Interviewer: The target is large subunit ribosomal protein L33 from Pentapetalae: MINVLKMGEKKKAGAMLVRLVSAAGTGFFYVVKKTKRLHSNNIKLEFRKYDPRVNRHVLFTEAKMK

The starting antibody Fv, numbered sequentially along each chain, is: VH: QVQLVQSGAEVKKPGASVKVSCKASGYTFTDHFLNWVRQATGQGLEWMGWINPENGNTGYAQKFQGRVTMTRNTSISTAYMELSSLRSEDTAVYYCARELKSPSSYALIYWGQGTTVTVSS VL: QSVLTQPPSVSAAPGQKVTISCSGSSSIFEVLDVSWYQQLPGTAPKLLIYDNDDRPSGIPDRFSGSKSGTSATLGITGLQTGDEADYYCGTTDTDNGLRIVFGGGTKLTVL

Backbone model:
Amino acid sequence: MINVLKMGEKKKAGAMLVRLVSAAGTGFFYVVKKTKRLHSNNIKLEFRKYDPRVNRHVLFTEAKMK
Amino acid sequence: QVQLVQSGAEVKKPGASVKVSCKASGYTFTDHFLNWVRQATGQGLEWMGWINPENGNTGYAQKFQGRVTMTRNTSISTAYMELSSLRSEDTAVYYCARELKSPSSYALIYWGQGTTVTVSS
Amino acid sequence: QSVLTQPPSVSAAPGQKVTISCSGSSSIFEVLDVSWYQQLPGTAPKLLIYDNDDRPSGIPDRFSGSKSGTSATLGITGLQTGDEADYYCGTTDTDNGLRIVFGGGTKLTVL
């Protein structure tokens, strides 16, 4: 059962924020939500997204924790 | 021996424009992003924007959108920042600074000496 | 959009340790990397720390950085009179593009 709550009120249980960093090495990144289930299963996010610093779509991968 | 050498001090009247230059040496100019940062007397650092010297792409702080233009000439390894419609609150030292090439890339490792721009009637 | 808050001033005696805090206003600060800059009187800023805790070549290890949750910290041990300066934290915000955000600065006085 998916519970739809008012948007923007609270972070849903089991989500965290991560950075997706540009493979073009520009320093550009996105901040996205990741389920804690994916994190505990050691699944890293990656997407092709626009990097405005090189004006191209490139691979973005989840940054390592520091 | 990376160096960023900026043009000299400027005195301007309100409503005028100013163009500050930043000549880079000691590295491959098109390999690293440059940023412009200003600082009014006794105040903090204020980021203005970045330029990608390879392709000329820019990103400006919202505050300066429509008044700032950042350009470069790759043949002489020189970046420029032009600020138009000057006001007294634009009186500041203007710095160019080069990004550190790293996963974060936003850290500013090398700085020019600064260019004082004074806007007074 | 991130706002970085620093104390306006800190002070300590030569040889002591001091810390300078930098607090982010947004939850995204938890995943951002922090840099620190020293500005000696009349000079351009100088990078001390990047990526939360890394030092550029030439920066002595008595300067250290750390970050936990919504707060980042610059530590300075073995204070010297030459450390008297303004210190700024910085980070990157990606709201519709890359932008750099600085804290308001902290004046360190070495008494």

All structures and effects on binding are computed estimates, untested by experiment.

The first mutant changes light-chain L:threonine 94 to isoleucine and L:leucine 98 to asparagine. What happens?

Designer: L:Thr94 rests on target Phe29, and L:Leu98 on target Phe28 and Arg53. The mutant ranks lower than its parent, the starting design. It has no reliable modeled placement, so contacts cannot explain why.

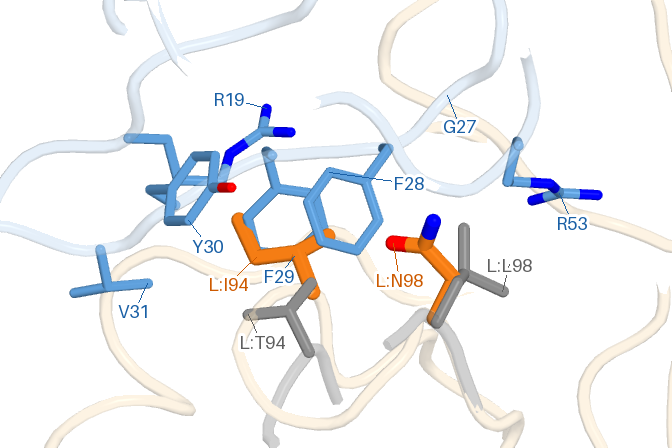
L:Thr94 to isoleucine and L:Leu98 to asparagine, overlaid on the parent's pose near Phe28, Phe29 and Arg53, with old side chains gray, new ones orange and target residues blue. Throughout, dashed lines are the polar contacts of just the one model drawn; the text goes by what most predictions agree on, which may be fewer bonds.

Interviewer: What about L:threonine 94 to isoleucine with L:leucine 98 to proline?

Designer: With the same contacts at stake, this pair is predicted to be roughly neutral, and the parent stays. L:Ile94 reaches target Phe29, Tyr30 and Val31, while L:Pro98 keeps Phe28 but loses Arg53. Gain and loss may cancel.

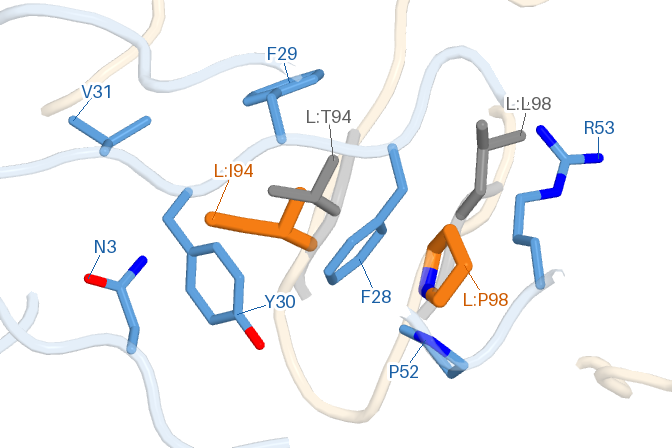
L:Thr94 to isoleucine and L:Leu98 to proline, near target Phe28, Phe29, Tyr30 and Val31.

Interviewer: And L:aspartate 53 to glutamate with L:threonine 94 to leucine?

Designer: L:Asp53 forms a salt bridge with target Lys66, and L:Thr94 contacts target Phe29. The changes are expected to hurt. The binding geometry is uncertain, though the longer side chains may fit poorly even with charge conserved.

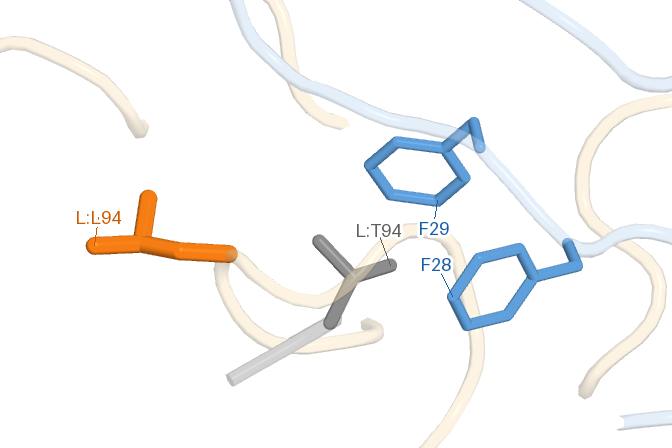
L:Thr94 to leucine, overlaid on the parent's pose near target Phe28 and Phe29.

Interviewer: Next is heavy-chain H:serine 105 to aspartate, with L:aspartate 51 to glycine.

Designer: H:Ser105 has no consistent contact, while the backbone of L:Asp51 hydrogen-bonds to target Lys66. This mutant ranks lower, with no dependable placement. Glycine may loosen that backbone, and it removes a negative charge near the lysine.

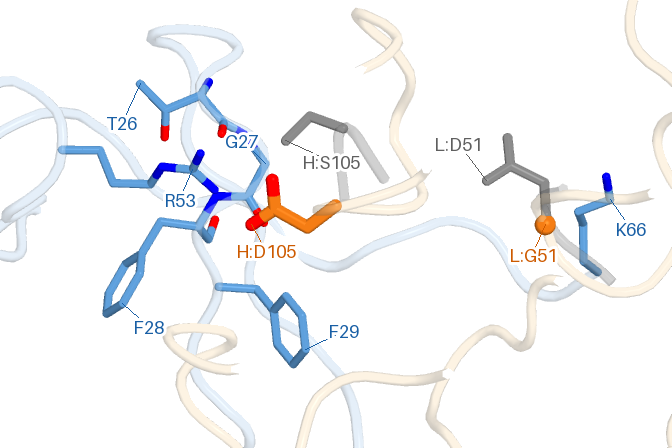
H:Ser105 to aspartate and L:Asp51 to glycine, overlaid on the parent's pose with target Gly27 and Lys66.

Interviewer: How about H:tryptophan 50 to aspartate and L:serine 27 to valine?

Designer: H:Trp50 lies against target Arg53, and L:Ser27 grazes target Leu17. The mutant is predicted to bind more weakly, and its position is unresolved. Aromatic rings suit arginine's flat, charged end, and a short aspartate may not replace that surface.

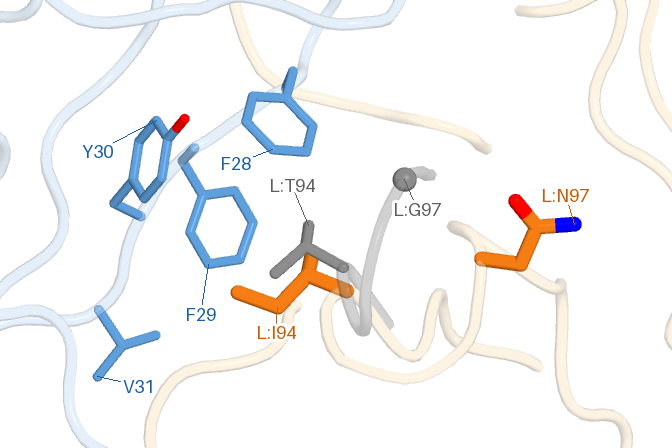
L:Thr94 to isoleucine and L:Gly97 to asparagine, near target Phe28 and Phe29.

Interviewer: That leaves out the mutant preceding it, L:threonine 94 to isoleucine with L:glycine 97 to asparagine. How does it fare?

Designer: L:Thr94 sits on target Phe29, and L:Gly97 just brushes target Phe28. Like the H:Trp50 mutant, it ranks lower than the parent. No trustworthy arrangement emerges, but the loop may need glycine's flexibility.

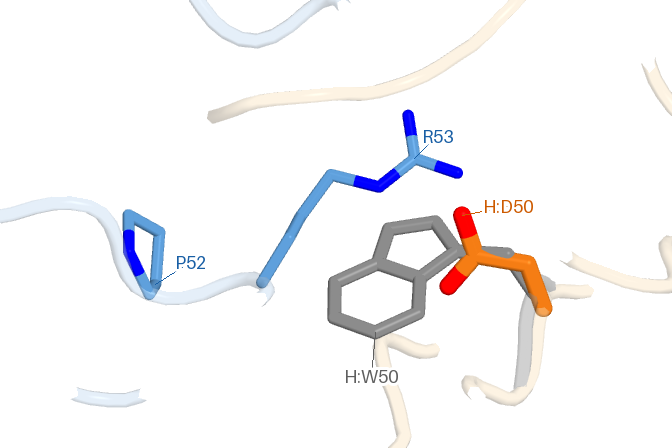
H:Trp50 to aspartate, overlaid on the parent's pose near target Pro52 and Arg53.

Interviewer: What of H:phenylalanine 33 to glutamate with L:aspartate 54 to lysine?

Designer: H:Phe33 covers target Thr26 and Arg53, and L:Asp54 pairs with target Lys66. The combination is predicted to be deleterious. The new contacts are uncertain, but the introduced lysine could repel Lys66, and glutamate sacrifices a nonpolar surface.

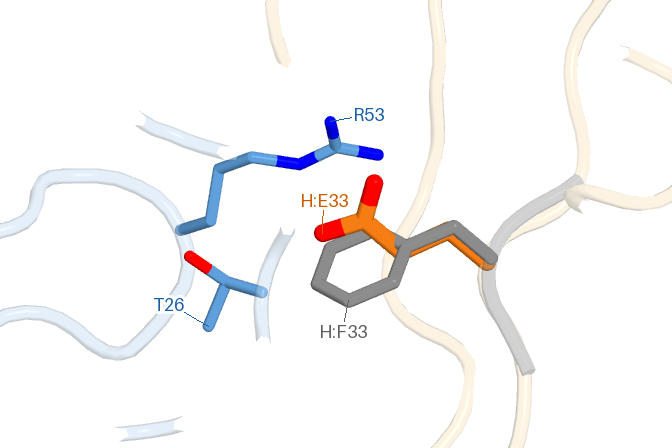
H:Phe33 to glutamate, overlaid on the parent's pose near target Thr26 and Arg53.

Interviewer: And H:serine 104 to leucine with H:serine 105 to glycine?

Designer: H:Ser104 skims target Gly27, while H:Ser105 has no lasting partner. The mutant ranks lower and lacks a clear placement. Crowding or a floppier loop could be responsible, but the contacts do not say.

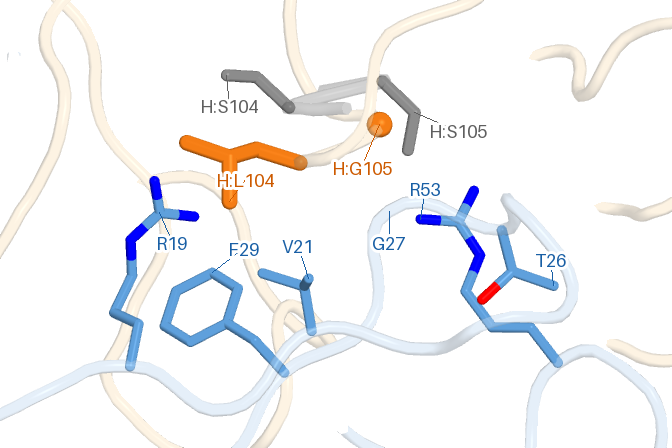
H:Ser104 to leucine and H:Ser105 to glycine, overlaid on the parent's pose near target Arg19, Gly27 and Phe29.

Interviewer: What happens with H:phenylalanine 33 to isoleucine and L:asparagine 52 to aspartate?

Designer: H:Phe33 contacts target Thr26 and Arg53, and L:Asn52 hardly reaches target Lys66. This mutant ranks higher and becomes the parent. H:Ile33 keeps only Arg53, and L:Asp52 has no stable contact. However, H:Asn57 gains a hydrogen bond to the Arg53 backbone, and L:Asp51 a salt bridge to Lys66. The benefit may come through these other residues, though neither change can be credited alone.

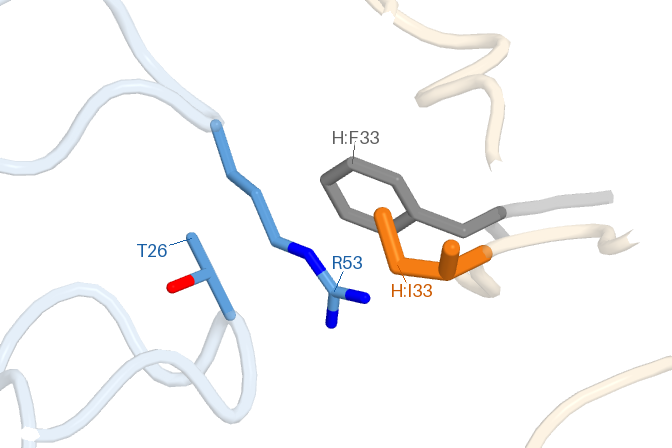
H:Phe33 to isoleucine, near target Thr26 and Arg53.

Interviewer: From that parent, what about L:aspartate 33 to glycine and L:leucine 98 to glutamate?

Designer: L:Asp33 forms a salt bridge with target Arg19, and L:Leu98 now touches target Phe28, Phe29 and Arg53. The pair is expected to hurt. The antibody sits differently: L:Gly33 has no regular partner, while L:Glu98 meets target Thr35 and hydrogen-bonds to the backbone of Lys36 and Arg37. Losing the bridge while putting charge beside aromatic rings may disfavor the original site.

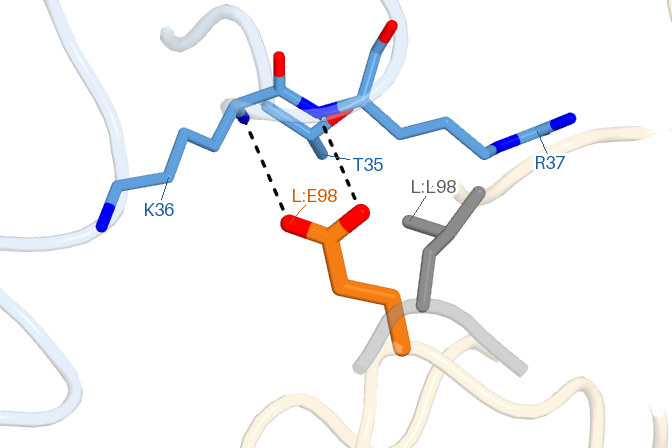
L:Leu98 to glutamate, with the parent overlaid on the new pose near target Thr35, Lys36 and Arg37.

Interviewer: And H:isoleucine 33 to phenylalanine, again with L:leucine 98 to glutamate?

Designer: Both old residues touch target Arg53, and the leucine also meets Phe28 and Phe29. This mutant ranks far lower. The antibody again relocates, with H:Phe33 against target Arg37, Asn41 and Ile43, and L:Glu98 grazing Arg37. The shared glutamate is a suspect, but it never appears alone.

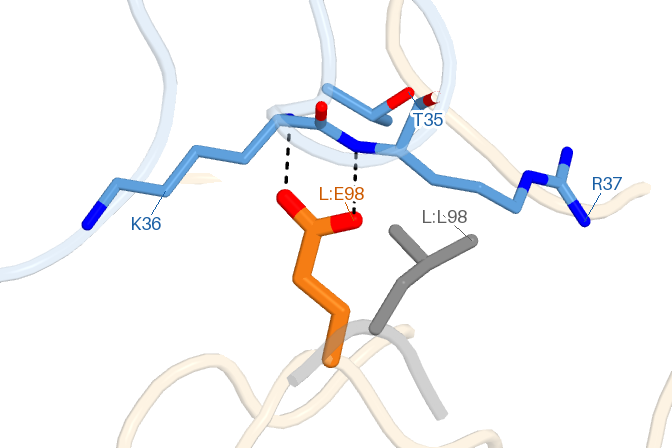
L:Leu98 to glutamate near target Thr35, Lys36 and Arg37, with the parent superimposed on the new pose.

Interviewer: Next come L:aspartate 33 to glutamine and L:aspartate 53 to serine.

Designer: These aspartates form salt bridges with target Arg19 and Lys66, respectively. The mutant is predicted to bind far more weakly. L:Gln33 still touches Arg19, but L:Ser53 loses contact. The antibody shifts, losing hydrogen bonds from H:Asn57 to target Arg53 and from H:Ser104 to Arg19. The charge pairs probably help hold the whole interface in register.

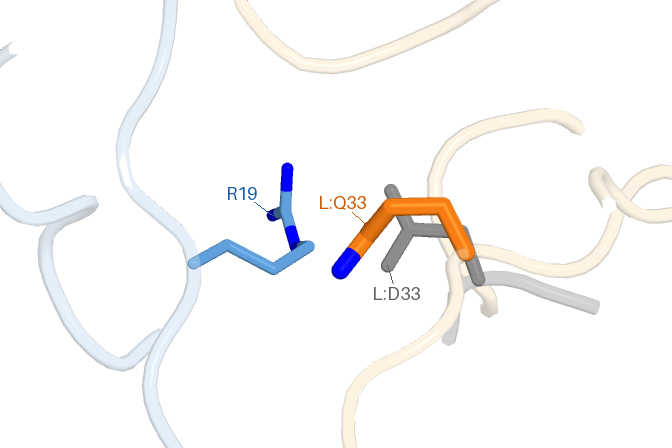
L:Asp33 to glutamine, beside target Arg19.

Interviewer: How about H:histidine 32 to tyrosine with L:leucine 98 to asparagine?

Designer: H:His32 has no persistent contact, while L:Leu98 lies against target Phe28, Phe29 and Arg53. The pair is predicted to be beneficial and gives the new parent. L:Asn98 keeps both phenylalanines and hydrogen-bonds to the Phe29 backbone, while H:Tyr32 stays unengaged. H:Trp50 gains target Pro52 and H:Tyr106 gains Phe28 and Arg53, though L:Asp51 loses its salt bridge.

The new hydrogen bond may contribute. Yet the same asparagine ranks lower alongside L:Ile94 in the first mutant, so context seems to matter.

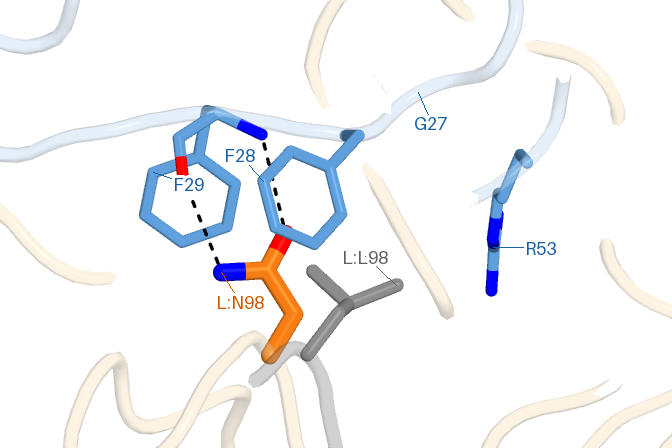
L:Leu98 to asparagine, near target Phe28, Phe29 and Arg53.

Interviewer: What about H:aspartate 31 to asparagine and L:threonine 94 to valine?

Designer: H:Asp31 has no regular target partner, and L:Thr94 still rests on target Phe29. The mutant ranks far lower, without a reliable placement. Valine resembles threonine in shape, so the lost hydroxyl may matter, as may the lost negative charge against this basic target.

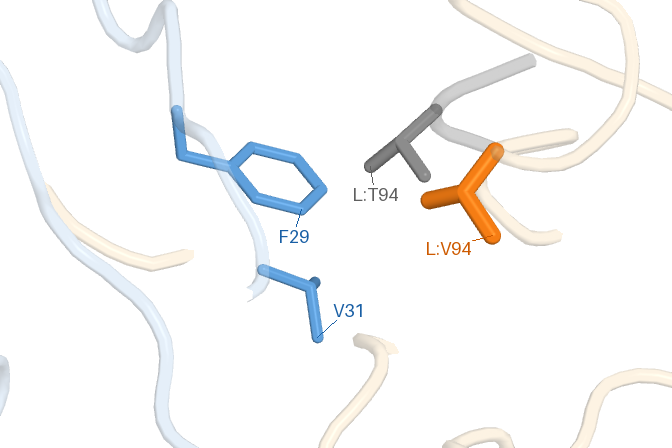
L:Thr94 to valine, overlaid on the parent's pose near target Phe29 and Val31.

Interviewer: And H:serine 105 to proline with L:arginine 99 to serine?

Designer: Neither old residue consistently touches the target. The mutant is predicted to bind more tightly, and both changes are kept. H:Pro105 settles against target Gly27, L:Ser99 remains unengaged, and L:Asp51 regains its salt bridge with target Lys66. Proline may stiffen the loop, and removing arginine may ease repulsion, but their contributions cannot be separated.

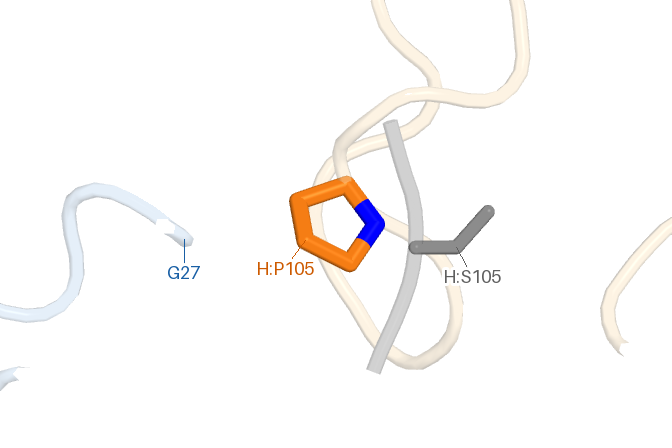
H:Ser105 to proline, beside target Gly27.

Interviewer: Which design is best overall?

Designer: That last mutant, which ranks far higher than the start. It carries H:Tyr32, H:Ile33, H:Pro105, L:Asp52, L:Asn98 and L:Ser99: VH: QVQLVQSGAEVKKPGASVKVSCKASGYTFTDYILNWVRQATGQGLEWMGWINPENGNTGYAQKFQGRVTMTRNTSISTAYMELSSLRSEDTAVYYCARELKSPSPYALIYWGQGTTVTVSS VL: QSVLTQPPSVSAAPGQKVTISCSGSSSIFEVLDVSWYQQLPGTAPKLLIYDDDDRPSGIPDRFSGSKSGTSATLGITGLQTGDEADYYCGTTDTDNGNSIVFGGGTKLTVL

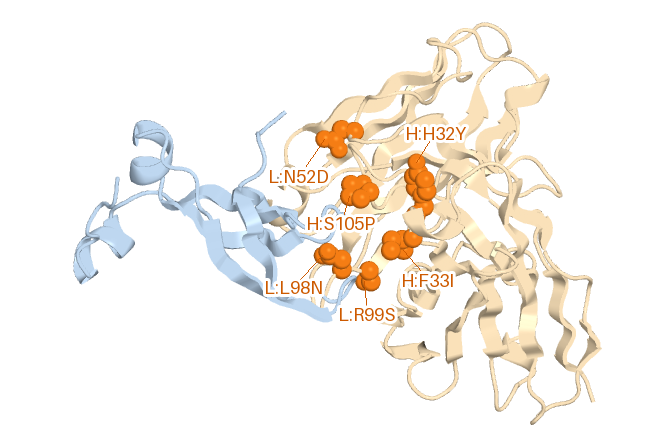
The final complex, with the target pale blue, the binder pale orange and side chains that differ from the start as orange spheres.

Interviewer: What does this target want from a binder?

Designer: The predictions favor acidic partners for its basic residues: H:Glu99 for Arg53, L:Asp33 for Arg19, and L:Asp51, L:Asp53 and L:Asp54 for Lys66. Around target Arg53, they favor nonpolar or aromatic surfaces from H:Ile33, H:Trp50 and H:Tyr106, with H:Asn52, H:Asn55 and H:Asn57 hydrogen-bonding to its backbone.

Target Phe29 suits L:Leu32, the compact L:Thr92 and L:Thr94, and L:Asn98, which reaches its backbone. Aliphatic L:Ile28 and L:Val31 cover target Leu17 and Val31, and H:Pro105 fits against target Gly27.

Since every change comes paired, the cautions are tentative. The predictions disfavor removing the light chain's bridging aspartates or placing acids at H:33, H:50 or L:98, and no mutant replacing L:Thr94 ranks higher.